Shaping a nanobody against a DUF6566 domain-containing protein

The starting design is a 116-residue nanobody that sits against a helical stretch and a neighbouring loop of its target, a DUF6566 domain-containing protein from Pseudomonadota. All structures here are computed models, and all binding outcomes are predictions drawn from them, not measurements.

Target sequence, possibly one domain of the protein: MASSLQVGKYLISPIIRTLGPDRWSAAVSIRSGRGSMTHDRVMRLQPVFGNRDDAARHATEHGLAWIDAAGAAPMPSLATP

Starting binder: QVQLVESGGGLVRTGGSLRLSCAASGSVNSNYLFKWYRQAPGLQREWIATIYSKRKPVYASSVEGRFTGSRENEETVYLYLNNLEPEDTAVYYCEVTNLRTMESYWGQGTQVTVSS

Folding the sequences together gives this model.
């Protein structure tokens, strides 16, 4: 299973699903807060990946990039249109 | 509005090398994340590389060690394709995502054909 990564106040969690042989989809959860006061943002990613490890790395790296952009802009809801 | 133009594709023999480029038109800065993808006939589009402004590139396992990505500046990225094999034949696409708005933009692709 793909591992979560703590980055400052954010917890990045890849969400990886098989779609069949050699076909994997990815999403990434970015959670902040503690206990019952958590905020969770889930971003669906494209395209489909050929293996689970690539899907997980892509999801984690996308989450890291999002956090980098959020750090440059202080608003936690940056990814919401 | 961002437009992307990929270039550098072509016909090359097995073992050969190519340099692909992706140039963005419009206001693209460090909040934009570049990615490379490819799509072979009859297959789904496959992620190959992510090119960051502040971090080392990350590669799909199928191309790691053979392909190298770089960011020339905020508006231009390259993908160096080395030791090409017929299985690398595909249309190669560049994608950029504005990480503040989550809007994504895609180029029309550049064809890479590797002959035996």

Numbering is sequential along each chain and follows no antibody scheme. In the binder's CDR1, Lys35 hydrogen-bonds to target His58 and His62. In CDR2, Tyr52 lies against target Glu61 and Ala65, and Arg55 forms a salt bridge with target Asp68. Leu99 of CDR3 covers target Ala65 and Ala69, while framework Trp47 rests on target Phe49, Asp54 and His58. Each round makes one or more replacements in the best binder so far, called the incumbent.

Round 1. Binder Tyr59 hydrogen-bonds through its backbone to target Arg57. How, does Y59W change binding?

Prediction: It leaves binding about as is, and the incumbent stays. Tryptophan keeps the same bond, and binder Leu99 picks up target Trp66. A contact made by the main chain probably depends little on the side chain.

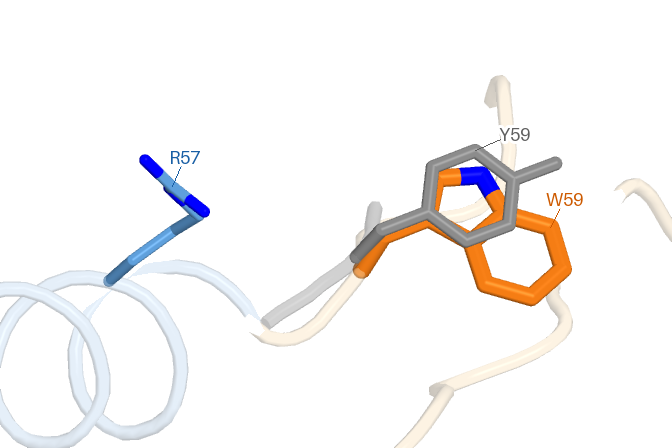
Y59W beside target Arg57, with the old side chain gray, the new one orange and the target's residues blue. Only one of the repeated predictions is pictured each time, with dashes for its possible hydrogen bonds; some don't hold up in repeat predictions, and the text doesn't count them.

Round 2. Binder Thr50 grazes target His58, and binder Leu99 covers target Ala65 and Ala69. Does T50L/L99R weaken or strengthen the association?

Prediction: It does neither, so the pair is set aside. Leu50 meets target Glu61, and Arg99 still covers both alanines, presumably with its hydrocarbon stem. Hydrogen bonds from binder Lys35, Tyr37 and Tyr52 are lost, so gains and losses may cancel.

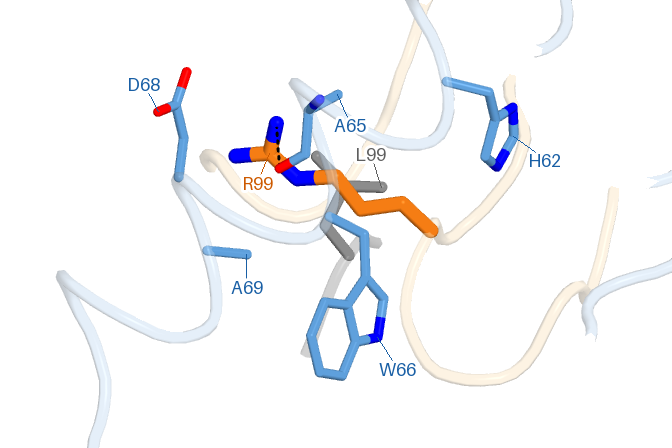
L99R with target His62, Ala65, Trp66, Asp68 and Ala69.

Round 3. Thr101, in the binder's CDR3, has no lasting contact with the target. Is it true that T101I would leave binding unaffected?

Prediction: Yes, essentially unaffected, and threonine stays. Isoleucine finds no partner either, which likely explains why the added hydrophobic surface earns nothing.

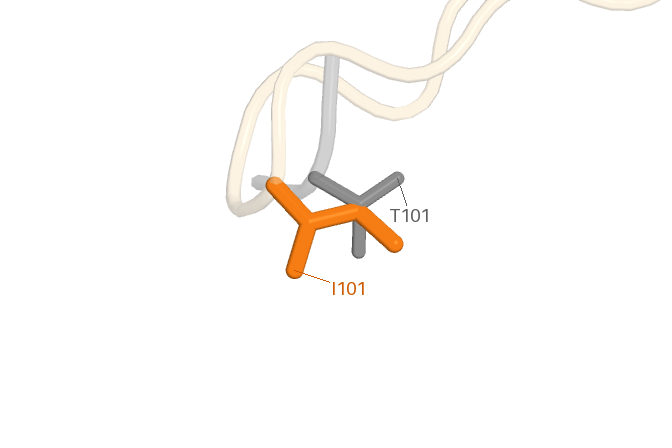
T101I, with no target residue near enough to draw.

Round 4. Asn31, in the binder's CDR1, only brushes target Ala69. Does N31I impair binding?

Prediction: No, binding is left intact, and the incumbent stands. Ile31 settles against target Ala69 and Met75, suitable nonpolar partners. However, binder Lys35 and Tyr37 each give up a contact, which may offset the gain.

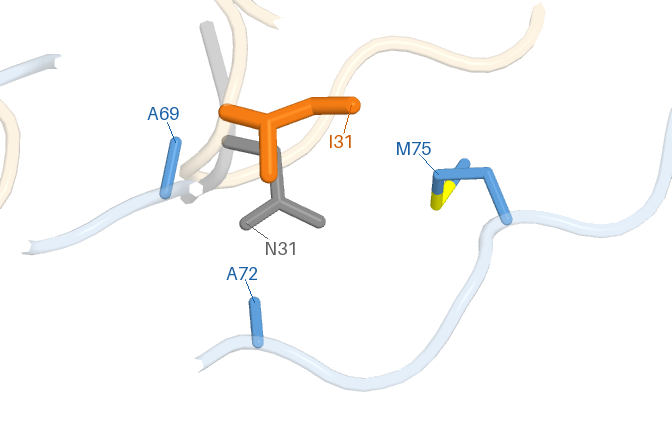
N31I with target Ala69, Ala72 and Met75.

Round 5. Binder Leu99 lies over target Ala65 and Ala69. What does L99Y do to binding?

Prediction: It leaves binding much the same, so leucine remains. The larger ring keeps both alanines and reaches target Trp66, but binder Lys35 loses its hydrogen bonds to the target histidines. Extra packing seems to be traded for polar contacts.

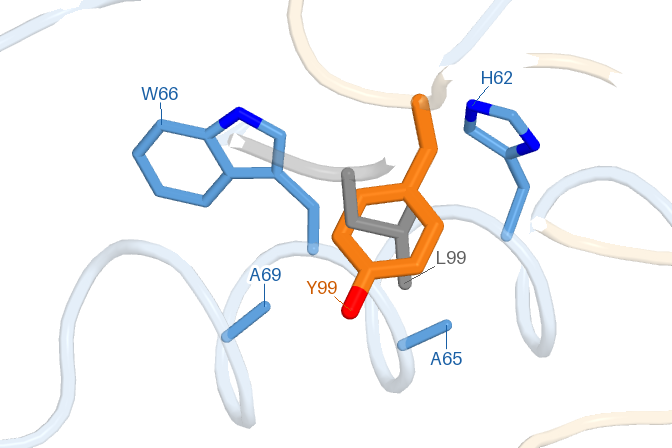
L99Y with target His62, Ala65, Trp66 and Ala69.

Round 6. Binder Arg100 skims target Ala69, Ala72 and Ala73. Does R100K weaken or strengthen the association?

Prediction: Neither, and it is not kept. Lysine donates a hydrogen bond to the backbone of target Ala69. One long, positive side chain probably serves about as well as another beside these alanines.

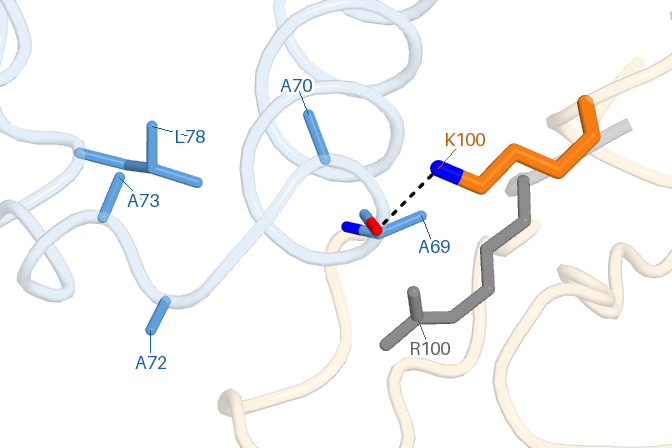
R100K with target Ala69, Ala70, Ala72, Ala73 and Leu78.

Round 7. Binder Lys35 leans on target His58 and hydrogen-bonds to both it and His62. Would K35Y leave binding unaffected?

Prediction: No, binding would rise, and this variant becomes the incumbent. Tyr35 lies against target His58 and hydrogen-bonds to His62. A rigid, neutral ring with a hydroxyl may suit this spot because it offers packing and polarity without the cost of burying a charge.

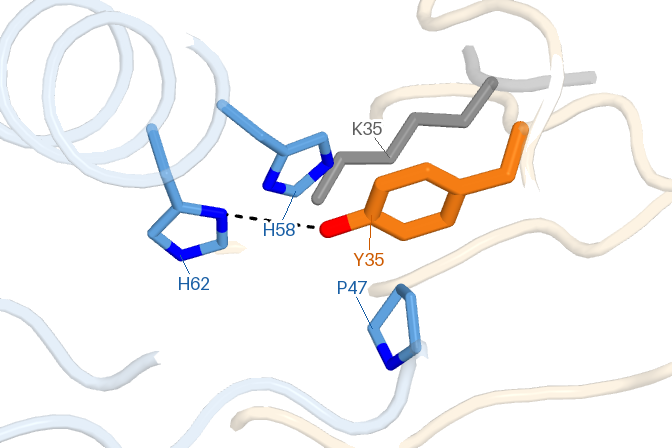
K35Y with target Pro47, His58 and His62.

Round 8. Binder Arg55 now forms salt bridges with target Glu61 and Asp68 and rests on Leu64. Does R55E impair binding?

Prediction: Yes, binding is impaired, so arginine stays. The bridges and the packing disappear, and Glu55 places a negative charge near target Asp68. Attraction has most likely turned into repulsion.

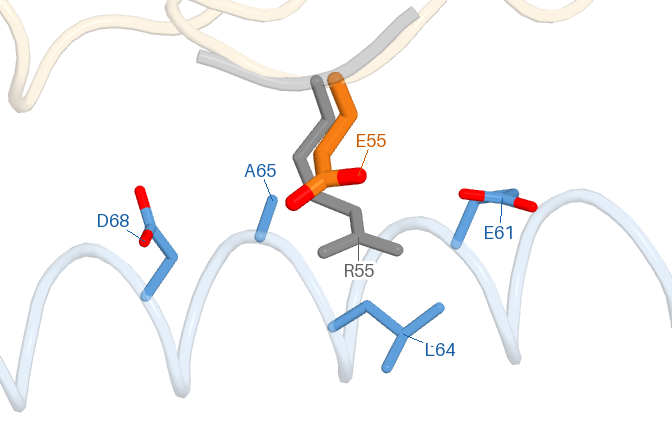
R55E with target Glu61, Leu64, Ala65 and Asp68.

Round 9. In the incumbent, binder Met102 sits against target His62. How does M102H change binding?

Prediction: It boosts binding and is carried forward with K35Y. His102 itself holds no stable contact in this model. Binder Tyr35 shifts from target His58 to Gln46, while binder Thr50 and Val58 close in on His58. The benefit may come from this resettling, since the new residue's own contacts do not explain it.

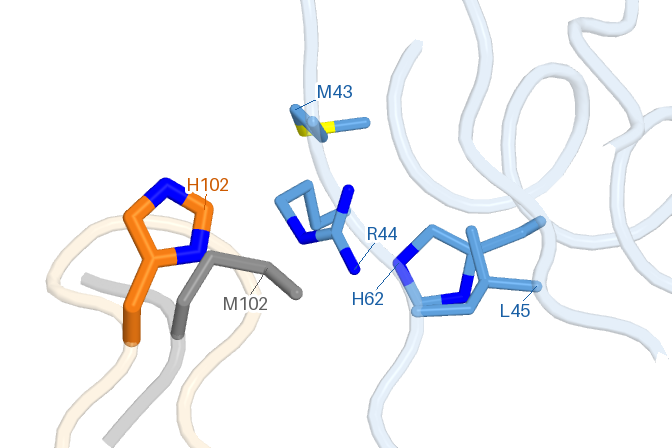
M102H with target Met43, Arg44, Leu45 and His62.

Round 10. Binder Val58 nestles against target His58 and Glu61. Does V58T weaken or strengthen the association?

Prediction: It weakens it, and valine is retained. Thr58 keeps target Glu61 but loses His58, and several other contacts rearrange. Threonine has nearly the shape of valine, with a hydroxyl in place of a methyl, so the position appears to favor a nonpolar surface.

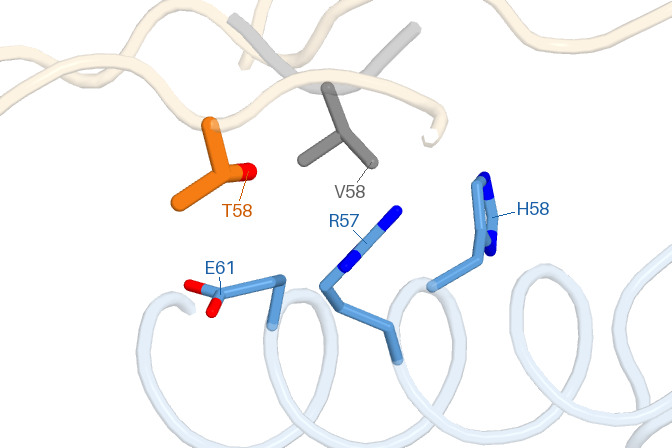
V58T with target Arg57, His58 and Glu61.

Round 11. Binder Tyr35 now rests on the target loop at Gln46 and Pro47. Is it true that Y35W would leave binding unaffected?

Prediction: No, binding would drop sharply, and tyrosine stays. Trp35 lies on target His58 and His62 instead of the loop. Binder Thr50 loses its packing with His58, and binder Gln44 its hydrogen bond to target Arg23. The double ring is probably too bulky to fit without disturbing its neighbours.

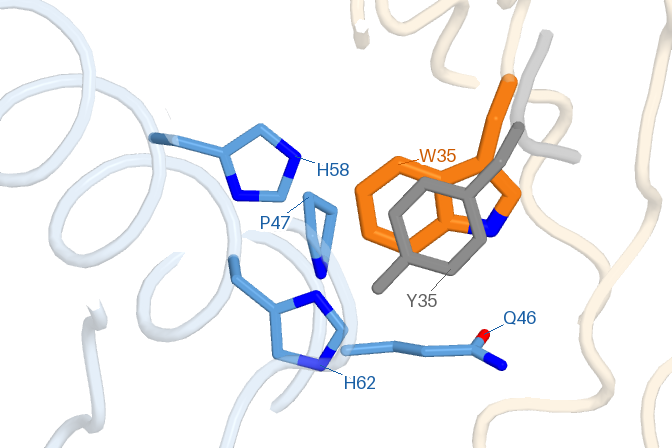
Y35W with target Gln46, Pro47, His58 and His62.

Round 12. Binder Tyr35 contacts target Gln46 and Pro47, while binder Glu95 just reaches Gln46. Does Y35W/E95H impair binding?

Prediction: Yes, severely, and the pair is dropped. Trp35 holds target Pro47 this time but again presses on His58 and His62, and binder Val58 loses touch with His58. His95 remains marginal. Since Y35W alone carries a large penalty, tryptophan is the likely cause, and E95H does not rescue it.

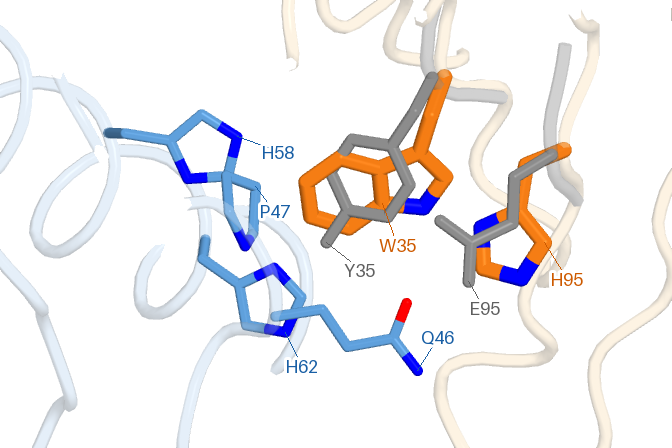
Y35W/E95H with target Gln46, Pro47, His58 and His62.

Round 13. Binder Tyr52 spans target Glu61, His62 and Ala65 and hydrogen-bonds to the His62 backbone, while binder Ser104 brushes target Gln46. What does Y52L/S104Q do to binding?

Prediction: It erodes binding, and the incumbent holds. Gln104 gains packing and a hydrogen bond with target Gln46, but Leu52 retains only Glu61, and binder Arg55 loses its bridge to that glutamate. Removing the broad tyrosine ring is a plausible cause, though neither replacement is tested alone.

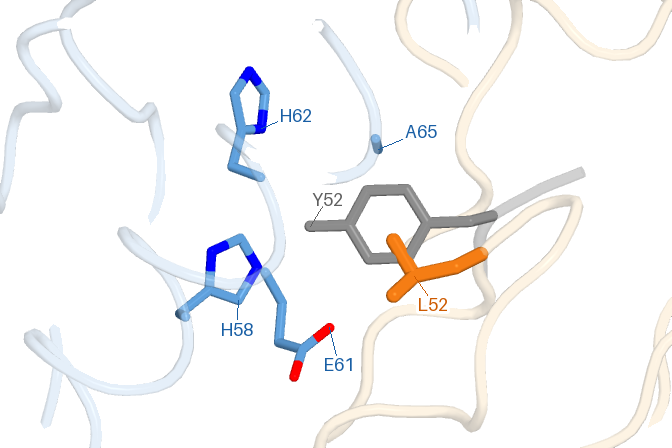
Y52L with target His58, Glu61, His62 and Ala65.

Round 14. Binder Val58 touches target His58 and Glu61, and binder Leu99 now touches target His62 and Ala65. Does V58P/L99F weaken or strengthen the association?

Prediction: It weakens it greatly, and neither replacement is kept. Pro58 holds only target His58, while Phe99 keeps His62 and exchanges Ala65 for Trp66 and Ala69. These contacts hardly account for so large a drop. Proline may strain the backbone, but its share cannot be separated from that of phenylalanine.

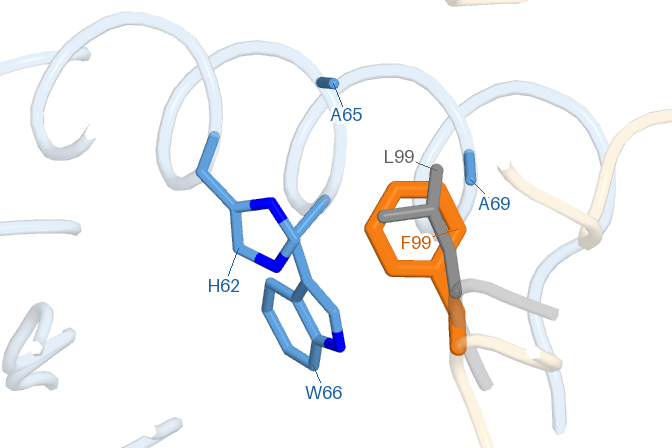
L99F with target His62, Ala65, Trp66 and Ala69.

Round 15. Binder Thr50 now sits against target His58 and hydrogen-bonds to it, while binder Leu99 covers target His62 and Ala65. Would T50I/L99Y leave binding unaffected?

Prediction: No, binding would fall steeply, so the incumbent stays. Ile50 touches target His58 but cannot hydrogen-bond to it, and Tyr99 moves to target Trp66 and Ala69. Both L99Y and a pair containing T50L are about neutral in the starting design, where Thr50 scarcely meets His58. The resettled interface may depend more on the threonine hydroxyl, on leucine's fit, or on both.

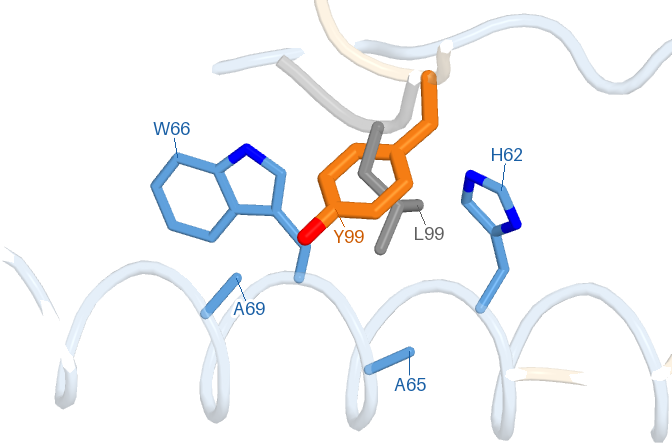
L99Y with target His62, Ala65, Trp66 and Ala69.

Round 16. Binder Lys54 has no persistent target contact, and binder Ser104 only grazes target Gln46. Does K54R/S104G impair binding?

Prediction: No, it improves binding, and both replacements join the incumbent. Arg54 just reaches target Ala69, Gly104 has no stable partner, and binder Leu99 gains target Trp66. Glycine might let CDR3 settle differently, but the direct contacts explain little, and neither replacement can take the credit alone.

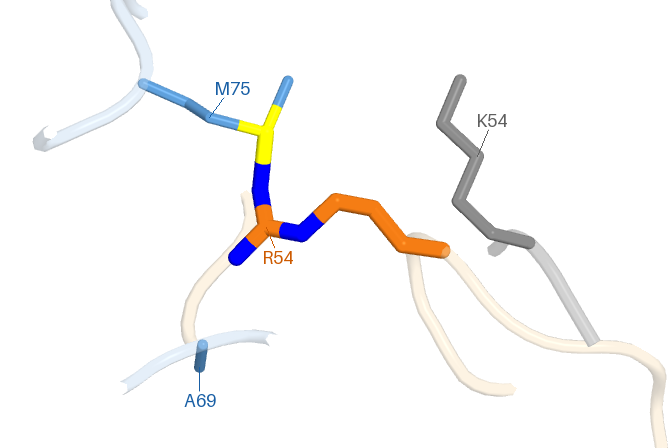
K54R with target Ala69 and Met75.

Round 17. Binder Tyr59 still bonds through its backbone to target Arg57. Binder Arg100 now lies on target Ala69 and Ala70 and hydrogen-bonds to the Ala69 backbone. How does Y59V/R100F change binding?

Prediction: It boosts binding, giving a new incumbent. Val59 preserves the backbone bond. Phe100 gives up arginine's hydrogen bond but covers target Trp66 as well as both alanines, while binder Leu99 lets go of target Ala65. An aromatic ring plausibly suits this nonpolar patch, although Val59 may also contribute.

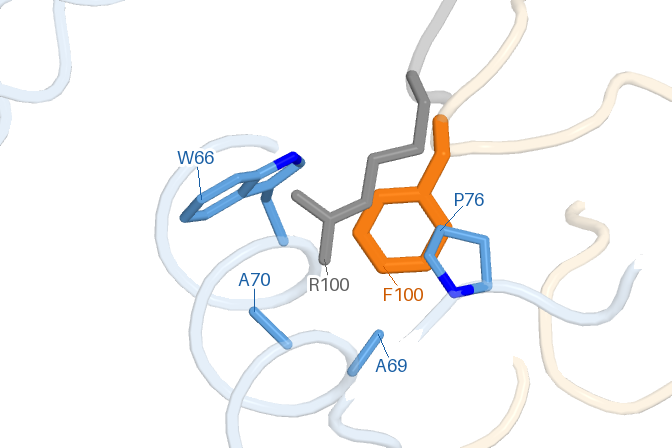
R100F with target Trp66, Ala69, Ala70 and Pro76.

Round 18. Binder Phe100 lies across target Trp66, Ala69 and Ala70. Does F100N weaken or strengthen the association?

Prediction: It weakens it, so phenylalanine stays. Asn100 hydrogen-bonds to target Trp66, but the ring's packing is gone, and binder Leu99 also loses Trp66. This single replacement suggests that nonpolar coverage is worth more here than a hydrogen bond.

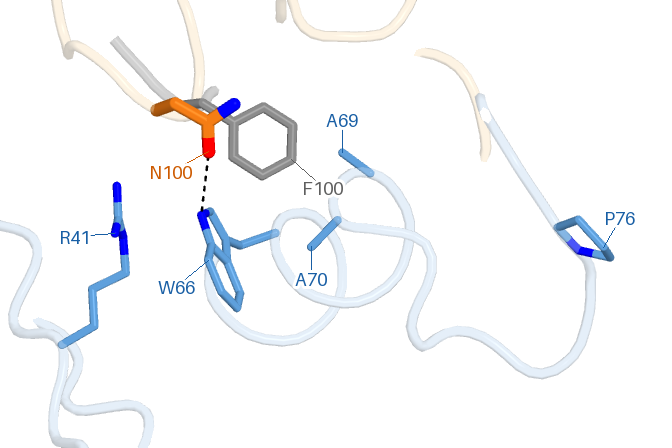
F100N with target Arg41, Trp66, Ala69, Ala70 and Pro76.

The best design overall is the incumbent from round 17, K35Y/K54R/Y59V/R100F/M102H/S104G. It is predicted to bind far better than the starting design, and its interface is modelled with confidence.

Final binder: QVQLVESGGGLVRTGGSLRLSCAASGSVNSNYLFYWYRQAPGLQREWIATIYSRRKPVVASSVEGRFTGSRENEETVYLYLNNLEPEDTAVYYCEVTNLFTHEGYWGQGTQVTVSS

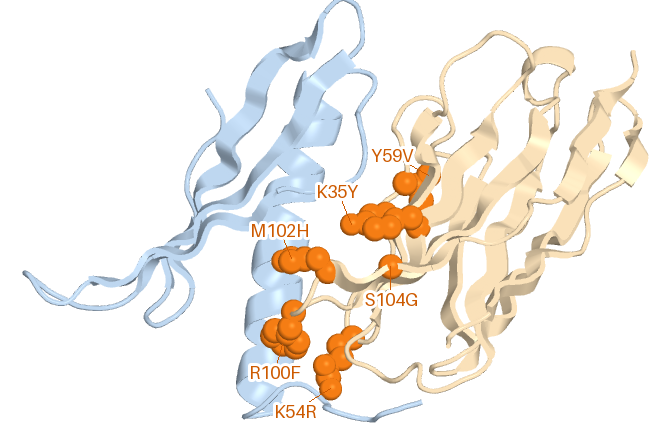
The whole final complex, with the target pale blue, the binder pale orange and the side chains that differ from the start as orange spheres.

What does this target want from a binder? Around target Gln46, Pro47 and His58, the predictions favor tyrosine at binder position 35 and a compact, nonpolar valine at 58, with binder Thr50 supplying a hydrogen bond. Along the helix, they favor a positive arginine at binder position 55 to meet target Glu61 and Asp68, and probably the broad ring of binder Tyr52. Near target Trp66 and the adjoining alanines, they favor hydrophobic cover from binder Leu99 and Phe100.

Binder Trp47 and Ser61 contact the target in both the starting and final models, but no round tests them. Binder position 59 keeps its backbone bond with each side chain tried. Binder His102, which rests on target Met43 in the final model, and the Arg54 and Gly104 pair are favored for reasons that may be indirect.

The predictions argue against tryptophan at binder position 35, a negative charge at 55, threonine at 58 and asparagine at 100. They also disfavor Y52L/S104Q and, strongly, V58P/L99F and T50I/L99Y. Across this interface, a new contact tends to bring little predicted benefit unless the surrounding fit holds up.